Interviewer: The target is a transcriptional regulator from Archaeoglobi, or possibly one domain of it: MLLREELFTQSGNEKGKKVLKLLARSGVCEVLFKLETGPRKFSQLMFDVKINPGALSRHLKTLVELGAVSKNDLEMYELTEYGRELISILRQFFEVGDYSKLRIRTSYFE

The starting minibinder is: NEEEDETEEERRLKANMLAFGGYYARKMAKKGVSPEILAEYKRKFIEAAKKGDVDAFFEAVQEFMAQ

Co-folded model of the target and the binder:
Amino acid sequence: MLLREELFTQSGNEKGKKVLKLLARSGVCEVLFKLETGPRKFSQLMFDVKINPGALSRHLKTLVELGAVSKNDLEMYELTEYGRELISILRQFFEVGDYSKLRIRTSYFE
Amino acid sequence: NEEEDETEEERRLKANMLAFGGYYARKMAKKGVSPEILAEYKRKFIEAAKKGDVDAFFEAVQEFMAQ
């Protein structure tokens, strides 16, 4: 059972739209990539990601609400299984294409 | 180029639609959806991504997943 499929298609296109838009915001994918290597505190993410603390706070809150990130009792953020699946999809595109270019490669869809 | 100034956020949003559109296309191919239907929805995903049209993208996804 694919959690991503259920979140994007069942309880709402609205959640899927929020996820795609959030992933497009400055710093959000970078936060997720940082968390791939282990849990991080807010201050660690703040220093590693070039966004203001208010924006970081709002992004993390939304990522937790959407189920991509969880916050533990030690004030540390970590990826959920859903969050790891989101990143795996994006990394496939990163290795094939460039975010600074919008070129659709037919091999990508084959 | 069809737009004069494209923000980095707009560029990332379009790229995200292409990445997830490809994911859905691969899922439906594994389910045995006909090549004609696959081609139709791949075109719809591409057109939505070119416009940055998130609403059109998810409408197409819903229709596609109902195949």

Designer: All structures and changes in binding here are computed, not measured.

Interviewer: Would Tyr24→Trp/Glu59→Ile strengthen the binder's grip on the target?

Designer: No, predicted binding stays roughly where it was, so the starting design remains the baseline. The larger Trp24 keeps tyrosine's contact with target Phe8 and also reaches target Glu5, but the binder loses a hydrogen bond from its Gln62 to target Asn13. Position 59 hardly meets the target with either side chain.

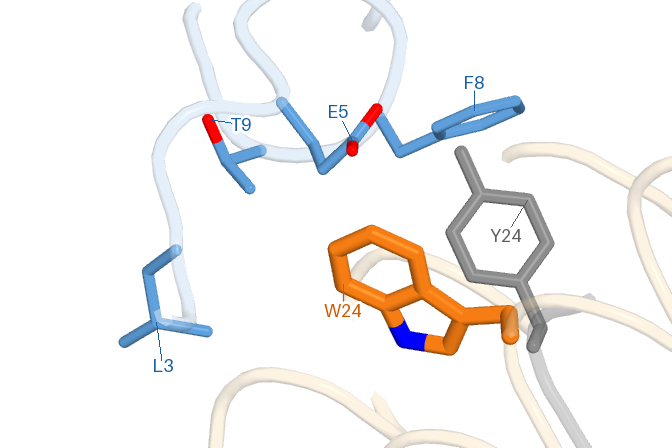
Tyr24→Trp near target Glu5 and Phe8, with the old side chain gray, the new one orange and target residues blue. Throughout, dashed lines are the polar contacts of just the one model drawn; the text goes by what most predictions agree on, which may be fewer bonds.

Interviewer: After Ala19→Phe/Arg26→Tyr, how well does the binder bind?

Designer: Probably far less well than before. Phe19 adds target Leu102 to alanine's contact with target Phe93, but Tyr26 gives up arginine's hydrogen bond to target Gln92 and finds no replacement. Either the lost bond or crowding by the new ring at 19 could be responsible.

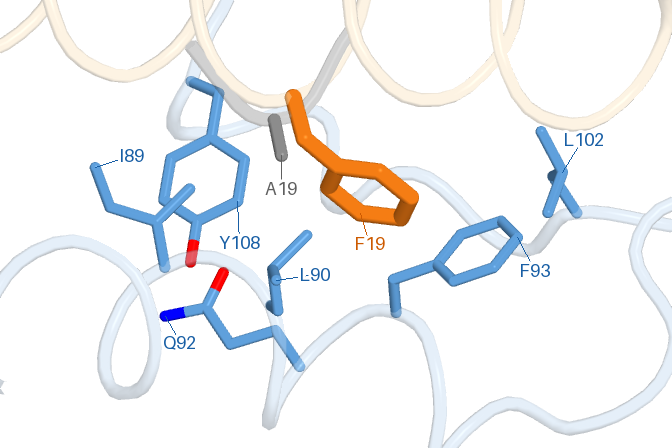
Ala19→Phe among target Ile89, Leu90, Phe93 and Leu102.

Interviewer: Would Lys14→Arg/Tyr24→Phe hurt how the binder sticks?

Designer: No, likely no real effect. Neither lysine nor arginine at 14 engages the target steadily. Phe24 lets go of target Phe8, which suggests that this contact contributes little in the starting design.

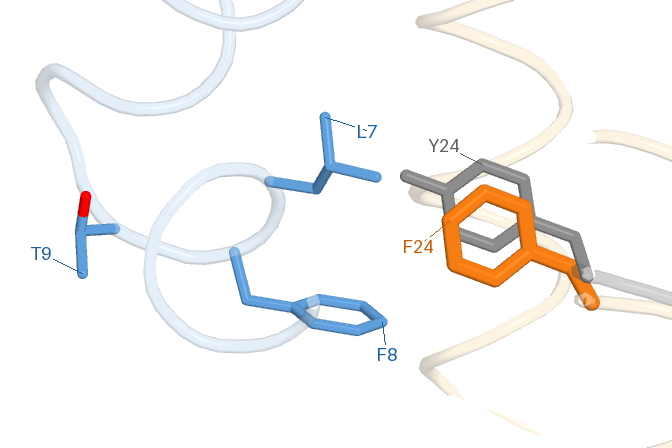
Tyr24→Phe beside target Leu7, Phe8 and Thr9.

Interviewer: Does Phe20→Tyr/Glu59→Ala bring stronger binding than the baseline?

Designer: No, the prediction about matches the baseline. Tyr20 occupies the same hydrophobic pocket as phenylalanine, formed by target Phe8, Leu20, Leu23, Leu86, Ile89 and Leu90. It adds a hydrogen bond to the backbone of target Leu86, which may only repay the cost of burying a hydroxyl. Ala59 stays clear of the target.

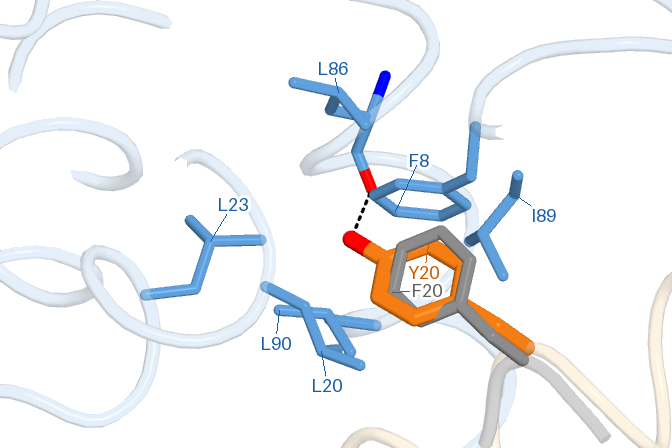
Phe20→Tyr among target Phe8, Leu20, Leu23, Leu86, Ile89 and Leu90.

Interviewer: Does Glu9→Leu/Glu59→Gln favour or disfavour binding?

Designer: Neither, by the prediction. Leu9 lies against target Ala24 and Arg25 but cannot keep glutamate's salt bridge to that arginine. The binder's Glu4 takes over the pairing, perhaps compensating. Gln59 makes no lasting contact.

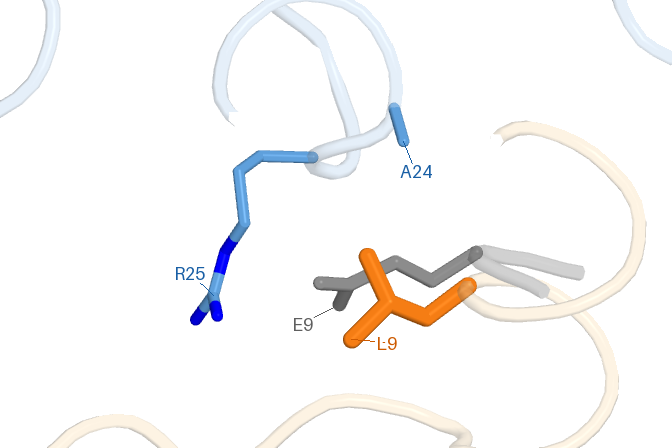
Glu9→Leu next to target Ala24 and Arg25.

Interviewer: How would you describe the impact of Arg11→Lys/Ala15→Glu on binding?

Designer: Negligible, most likely. Both original residues only graze the target, and Lys11 makes no steady contact. Glu15 reaches target Phe94 and Ile104, though a charged tip is a poor match for such oily partners. The binder's Arg26 also loses its bond to target Gln92, so that bond seems dispensable here.

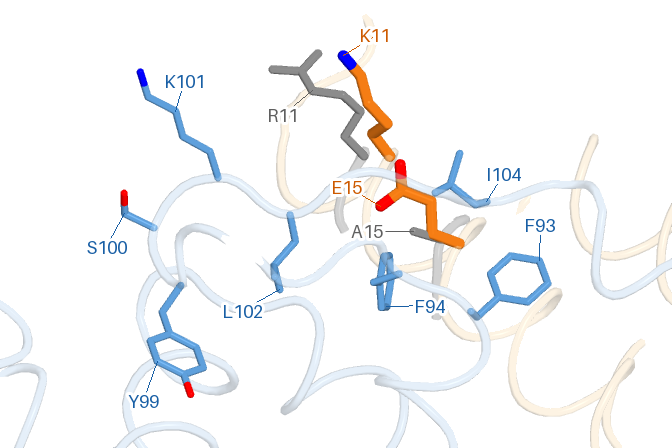
Ala15→Glu and Arg11→Lys near target Phe94, Ser100, Leu102 and Ile104.

Interviewer: Would Lys42→Gly/Glu59→Asn tighten the grip?

Designer: No, it is expected to stay about the same. Gly42 gives up most of lysine's packing against target Phe109, and Asn59 sits away from the target. Both positions look peripheral.

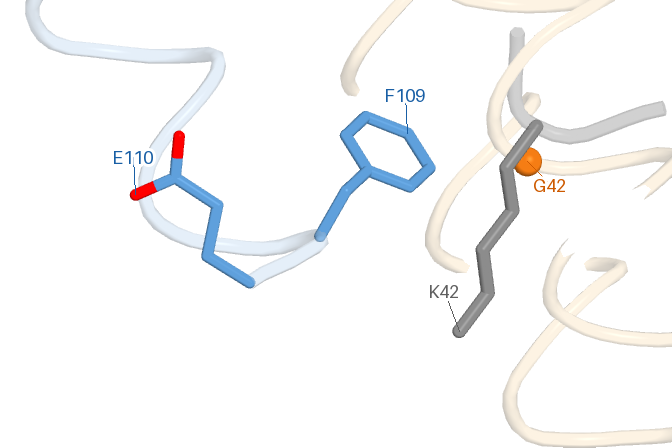
Lys42→Gly near target Phe109 and Glu110.

Interviewer: After Asn16→Ile/Met65→Arg, how well does it bind?

Designer: Probably better than before, and this mutant becomes the baseline. Asn16 made hydrogen bonds to target Tyr99 and the backbone of target Leu20. Ile16 trades them for packing against target Leu23, Ala24 and Leu90, a nonpolar surface that plausibly suits it better. On the binder's third helix, Met65 had no steady partner, whereas Arg65 bonds to the backbone of target Glu5 and rests on target Thr9. Either edit, or both, could account for the gain.

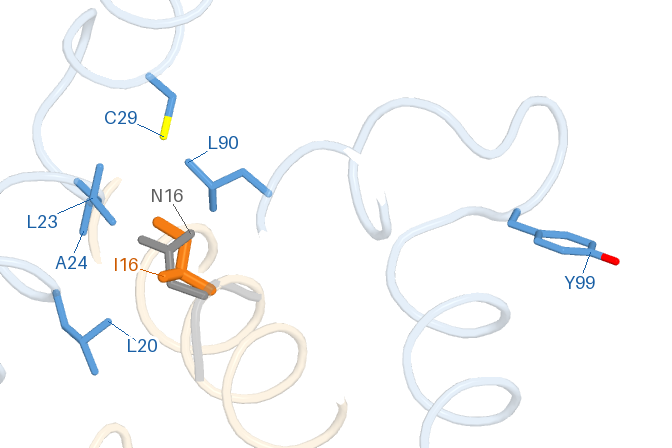
Asn16→Ile among target Leu20, Leu23, Ala24, Leu90 and Tyr99.

Interviewer: Would Ile16→Phe/Gln62→His/Arg65→Thr hurt binding?

Designer: Yes, it's predicted to hurt. Phe16 keeps isoleucine's partners and adds target Cys29, Phe94 and Leu102. However, His62 loses the hydrogen bond to target Asn13, and Thr65 exchanges arginine's contacts for one with target Phe8. Those losses may outweigh the extra packing, or the ring may be too bulky.

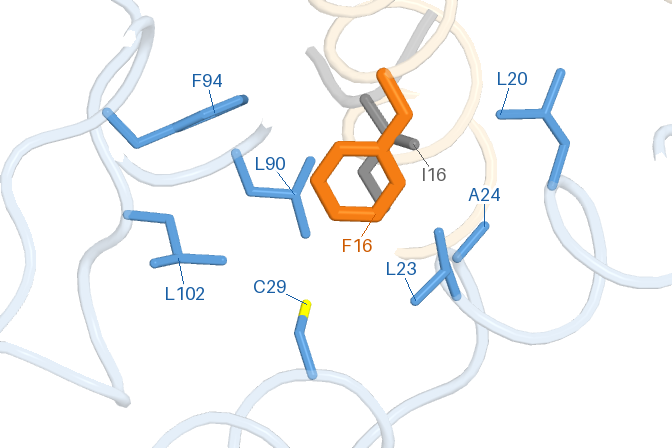
Ile16→Phe among target Leu23, Ala24, Cys29, Leu90, Phe94 and Leu102.

Interviewer: Does Arg12→Leu/Ala15→Met/Gln62→Asn bind more strongly than the baseline?

Designer: Yes, stronger binding is predicted, and these edits join Ile16 and Arg65 in the new baseline. Met15 reaches target Phe94, Leu102 and Arg103, where alanine had no steady hold, and its flexible, nonpolar chain seems suited to that patch. Leu12 stays on target Ala24 without arginine's salt bridge to target Glu30, while Asn62 only brushes target Asn13. The whole binder also shifts, bringing its Tyr24 against target Leu7, so no single edit can take the credit.

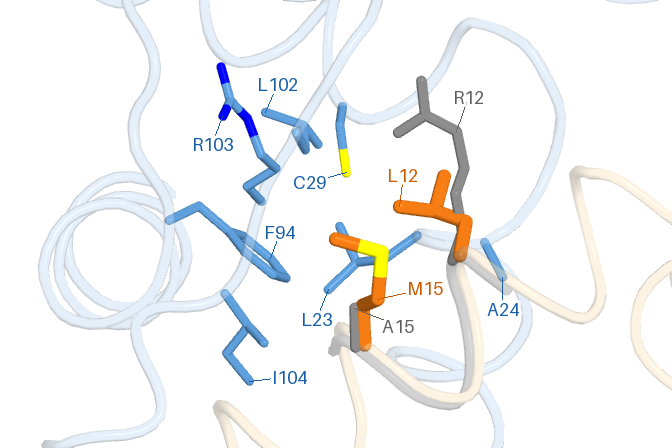
Arg12→Leu and Ala15→Met near target Ala24, Phe94, Leu102 and Arg103.

Interviewer: Does Glu8→Pro/Leu12→Arg/Arg65→Met favour or disfavour binding?

Designer: It disfavours binding in the model. Arg12 regains the salt bridge to target Glu30 and bonds to the backbone of target Ser100. But Met65 abandons target Phe8, Thr9 and Gln10, which arginine now covers in the baseline. Position 8 makes no steady contact either way, although proline can disturb a helix.

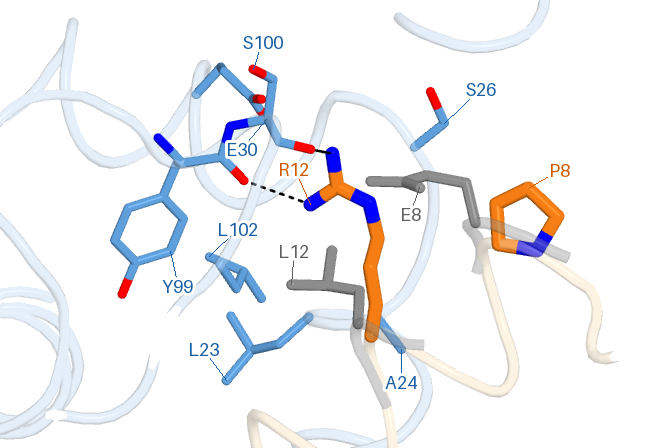
Leu12→Arg and Glu8→Pro near target Ala24, Glu30, Ser100 and Leu102.

Interviewer: What is the impact of Leu13→Lys/Arg65→Lys?

Designer: Strongly negative, most likely. Lys13 still meets target Ala24, but places a charge where leucine offered a nonpolar surface. Lys65 keeps arginine's charge yet none of its contacts, hinting that the broad, flat guanidinium group matters there. The binder's Tyr23 also slips off target Leu3 and Leu7.

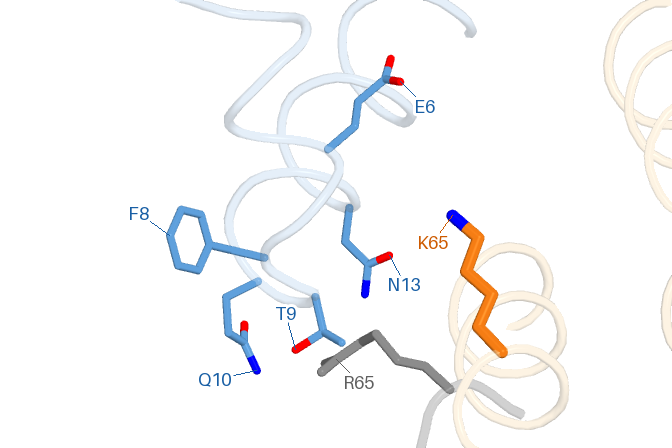
Arg65→Lys near target Phe8, Thr9 and Gln10.

Interviewer: Would Met15→Ser/Ala19→Val strengthen the grip?

Designer: No, the modelled grip weakens. Short, polar Ser15 loses methionine's contacts and merely skims target Ile104. Val19 adds target Ile89, Leu90 and Ile104 to alanine's partners, but the binder's Tyr23 and Tyr24 both leave target Leu7. A larger residue at 19 may be nudging the helix out of place.

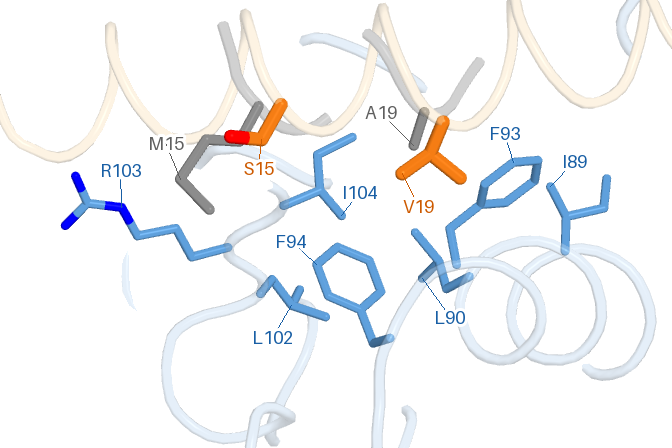
Ala19→Val and Met15→Ser near target Ile89, Phe93, Phe94 and Ile104.

Interviewer: After Glu9→Met/Ile16→Val/Tyr24→Glu, how well does it bind?

Designer: Probably far less well. No reliable bound arrangement emerges, so I can only reason from the baseline. Met9 cannot form the salt bridge to target Arg25, Val16 offers less bulk to target Leu23 and Leu90, and Glu24 would bring a charge to target Leu7 and Phe8.

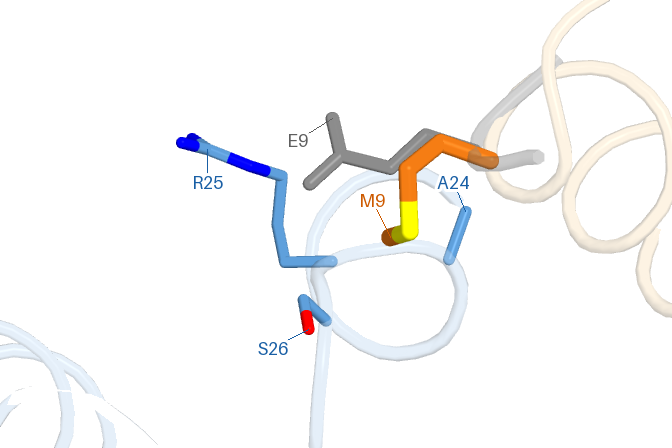
Glu9→Met near target Ala24, Arg25 and Ser26, with the mutant laid onto the baseline's pose.

Interviewer: Would Tyr23→Asp/Phe64→Leu/Arg65→Gln hurt how it sticks?

Designer: Yes, a loss is expected. Asp23 gains a salt bridge to target Arg4 and keeps target Ile89, but forfeits tyrosine's packing on target Leu3 and Leu7. Leu64 and Gln65 largely withdraw from target Phe8, as do the binder's Lys27 and Met28. A new charge pair apparently cannot replace that much nonpolar contact.

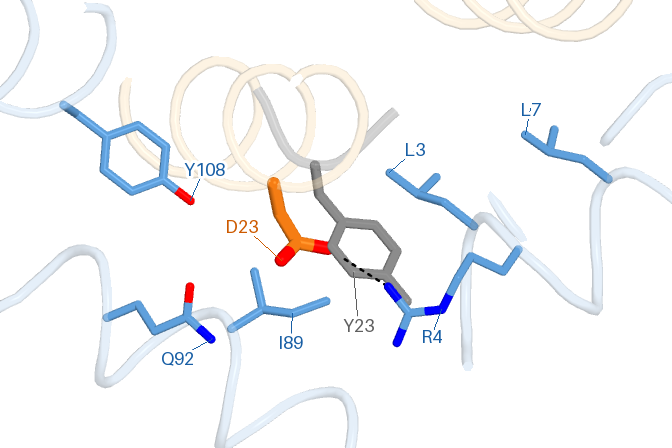
Tyr23→Asp near target Leu3, Arg4, Leu7 and Ile89.

Interviewer: Does Met15→Lys/Tyr24→His improve on the baseline?

Designer: No, predicted binding weakens. Lys15 touches target Phe94 and Ile104 and bonds to the backbone of target Leu102, but brings a charge to a largely hydrophobic patch. His24 loses tyrosine's hold on target Leu7 and Phe8. The binder's Lys27 also ends up near target Arg4, where like charges may repel.

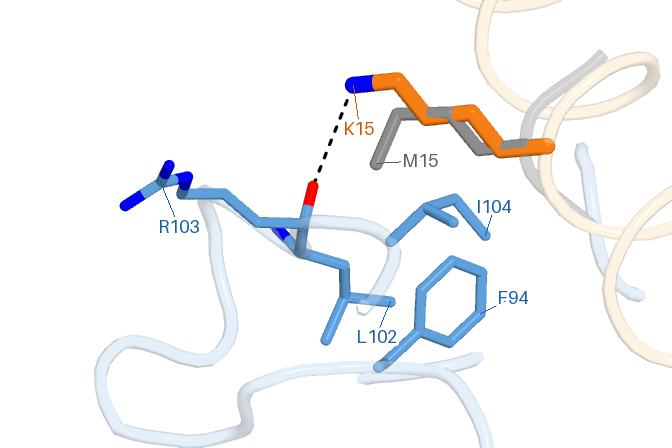
Met15→Lys beside target Phe94, Leu102, Arg103 and Ile104.

Interviewer: Does Leu12→Arg/Arg65→Met, with Glu8 left alone, favour or disfavour binding?

Designer: It is predicted to disfavour it, so the earlier decline did not require the proline. Again Arg12 pairs with target Glu30 while Met65 loses arginine's contacts. The binder's Met15 also parts from target Phe94. This supports keeping Leu12 and Arg65 together, without separating their contributions.

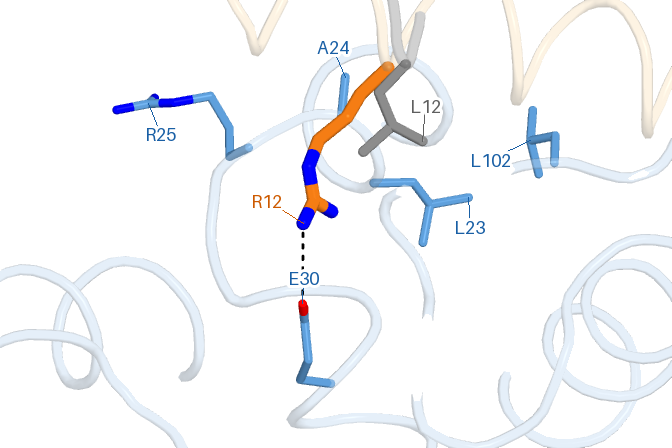
Leu12→Arg near target Ala24, Arg25 and Glu30.

Interviewer: How would you describe the impact of Leu12→Phe/Phe20→Tyr?

Designer: Very negative, most likely. Phe12 finds only target Ala24, as leucine did. Tyr20 again bonds to the backbone of target Leu86, gaining target Phe8 and Leu90 but leaving target Leu20. Tyrosine was tolerated earlier, so the trouble could be the ring at 12 or a poorer fit in the shifted pose. The contacts don't settle which.

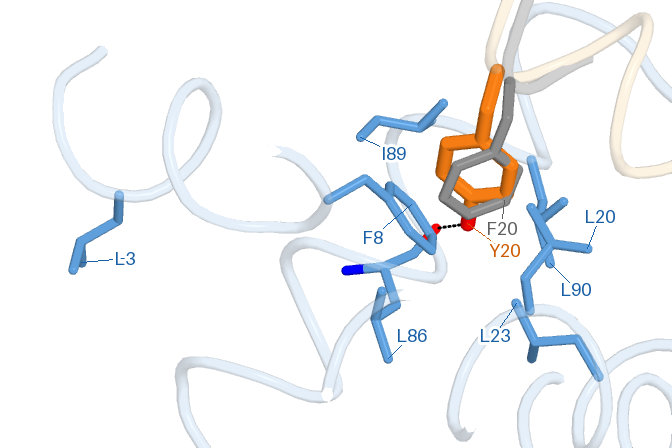
Phe20→Tyr among target Phe8, Leu20, Leu23, Leu86, Ile89 and Leu90.

Interviewer: Would Met15→Tyr/Lys27→Ile/Lys42→Phe strengthen the grip?

Designer: No, the prediction is a weaker grip. Tyr15 keeps target Phe94 and reaches target Ile104, but loses target Leu102 and Arg103. Ile27 meets target Arg4 and Glu5 in place of Leu7 and Phe8, where lysine's long hydrocarbon stem may fit better. Phe42 loses even the faint touch on target Phe109.

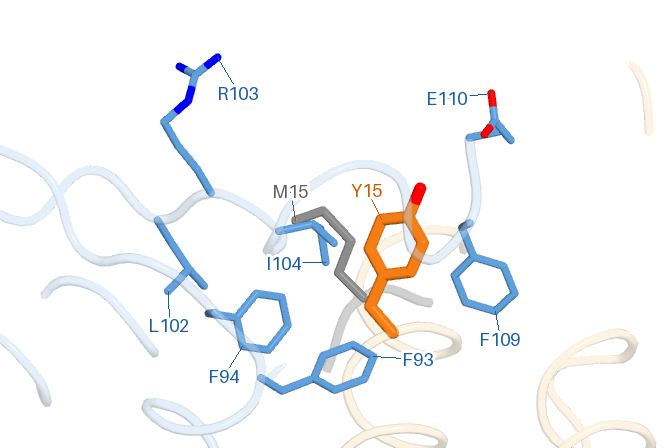
Met15→Tyr near target Phe94, Leu102, Arg103 and Ile104.

Interviewer: Which design comes out best overall?

Designer: The baseline carrying Arg12→Leu/Ala15→Met/Asn16→Ile/Gln62→Asn/Met65→Arg. It is predicted to bind far better than the start, with a confidently modelled interface.

Its sequence is: NEEEDETEEERLLKMIMLAFGGYYARKMAKKGVSPEILAEYKRKFIEAAKKGDVDAFFEAVNEFRAQ

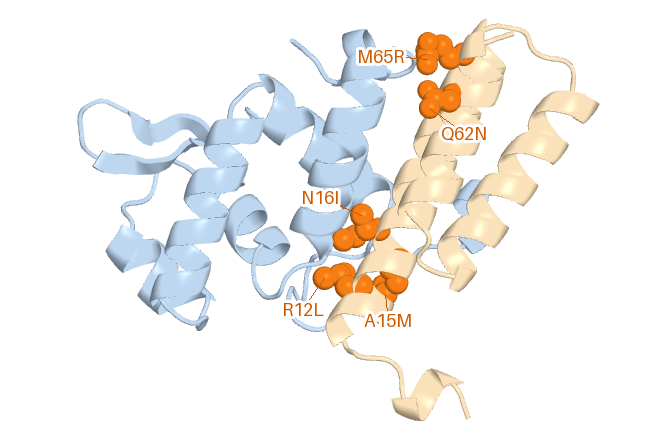
The final complex, with the target pale blue, the binder pale orange and side chains that differ from the start as orange spheres.

Interviewer: So what does this target want from a binder?

Designer: The predictions favour a largely hydrophobic face on the binder's first helix. Leu12 and Leu13 cover target Ala24, Met15 reaches target Phe94 and Leu102, and Ile16 meets target Leu23 and Leu90. A small Ala19 faces target Phe93, next to an aromatic Phe20 in the leucine-rich pocket.

They also favour enclosing target Leu7 and Phe8 with the binder's Tyr23, Tyr24, Lys27, Met28, Phe64 and Arg65. The binder's Phe58 rests on target Gly16 and Leu20, and polar links complete the rim: binder Glu9 to target Arg25, Asp55 to target Lys17, and Arg26 to target Gln92.

On the present baseline, the predictions argue against replacing Arg65 or Met15, enlarging Ala19, or putting charges at 13, 23 or 24, though each of those edits came with others. Binder positions 14 and 59 appear tolerant. Extra contacts or a new salt bridge are no guarantee of better predicted binding, especially when existing packing is lost.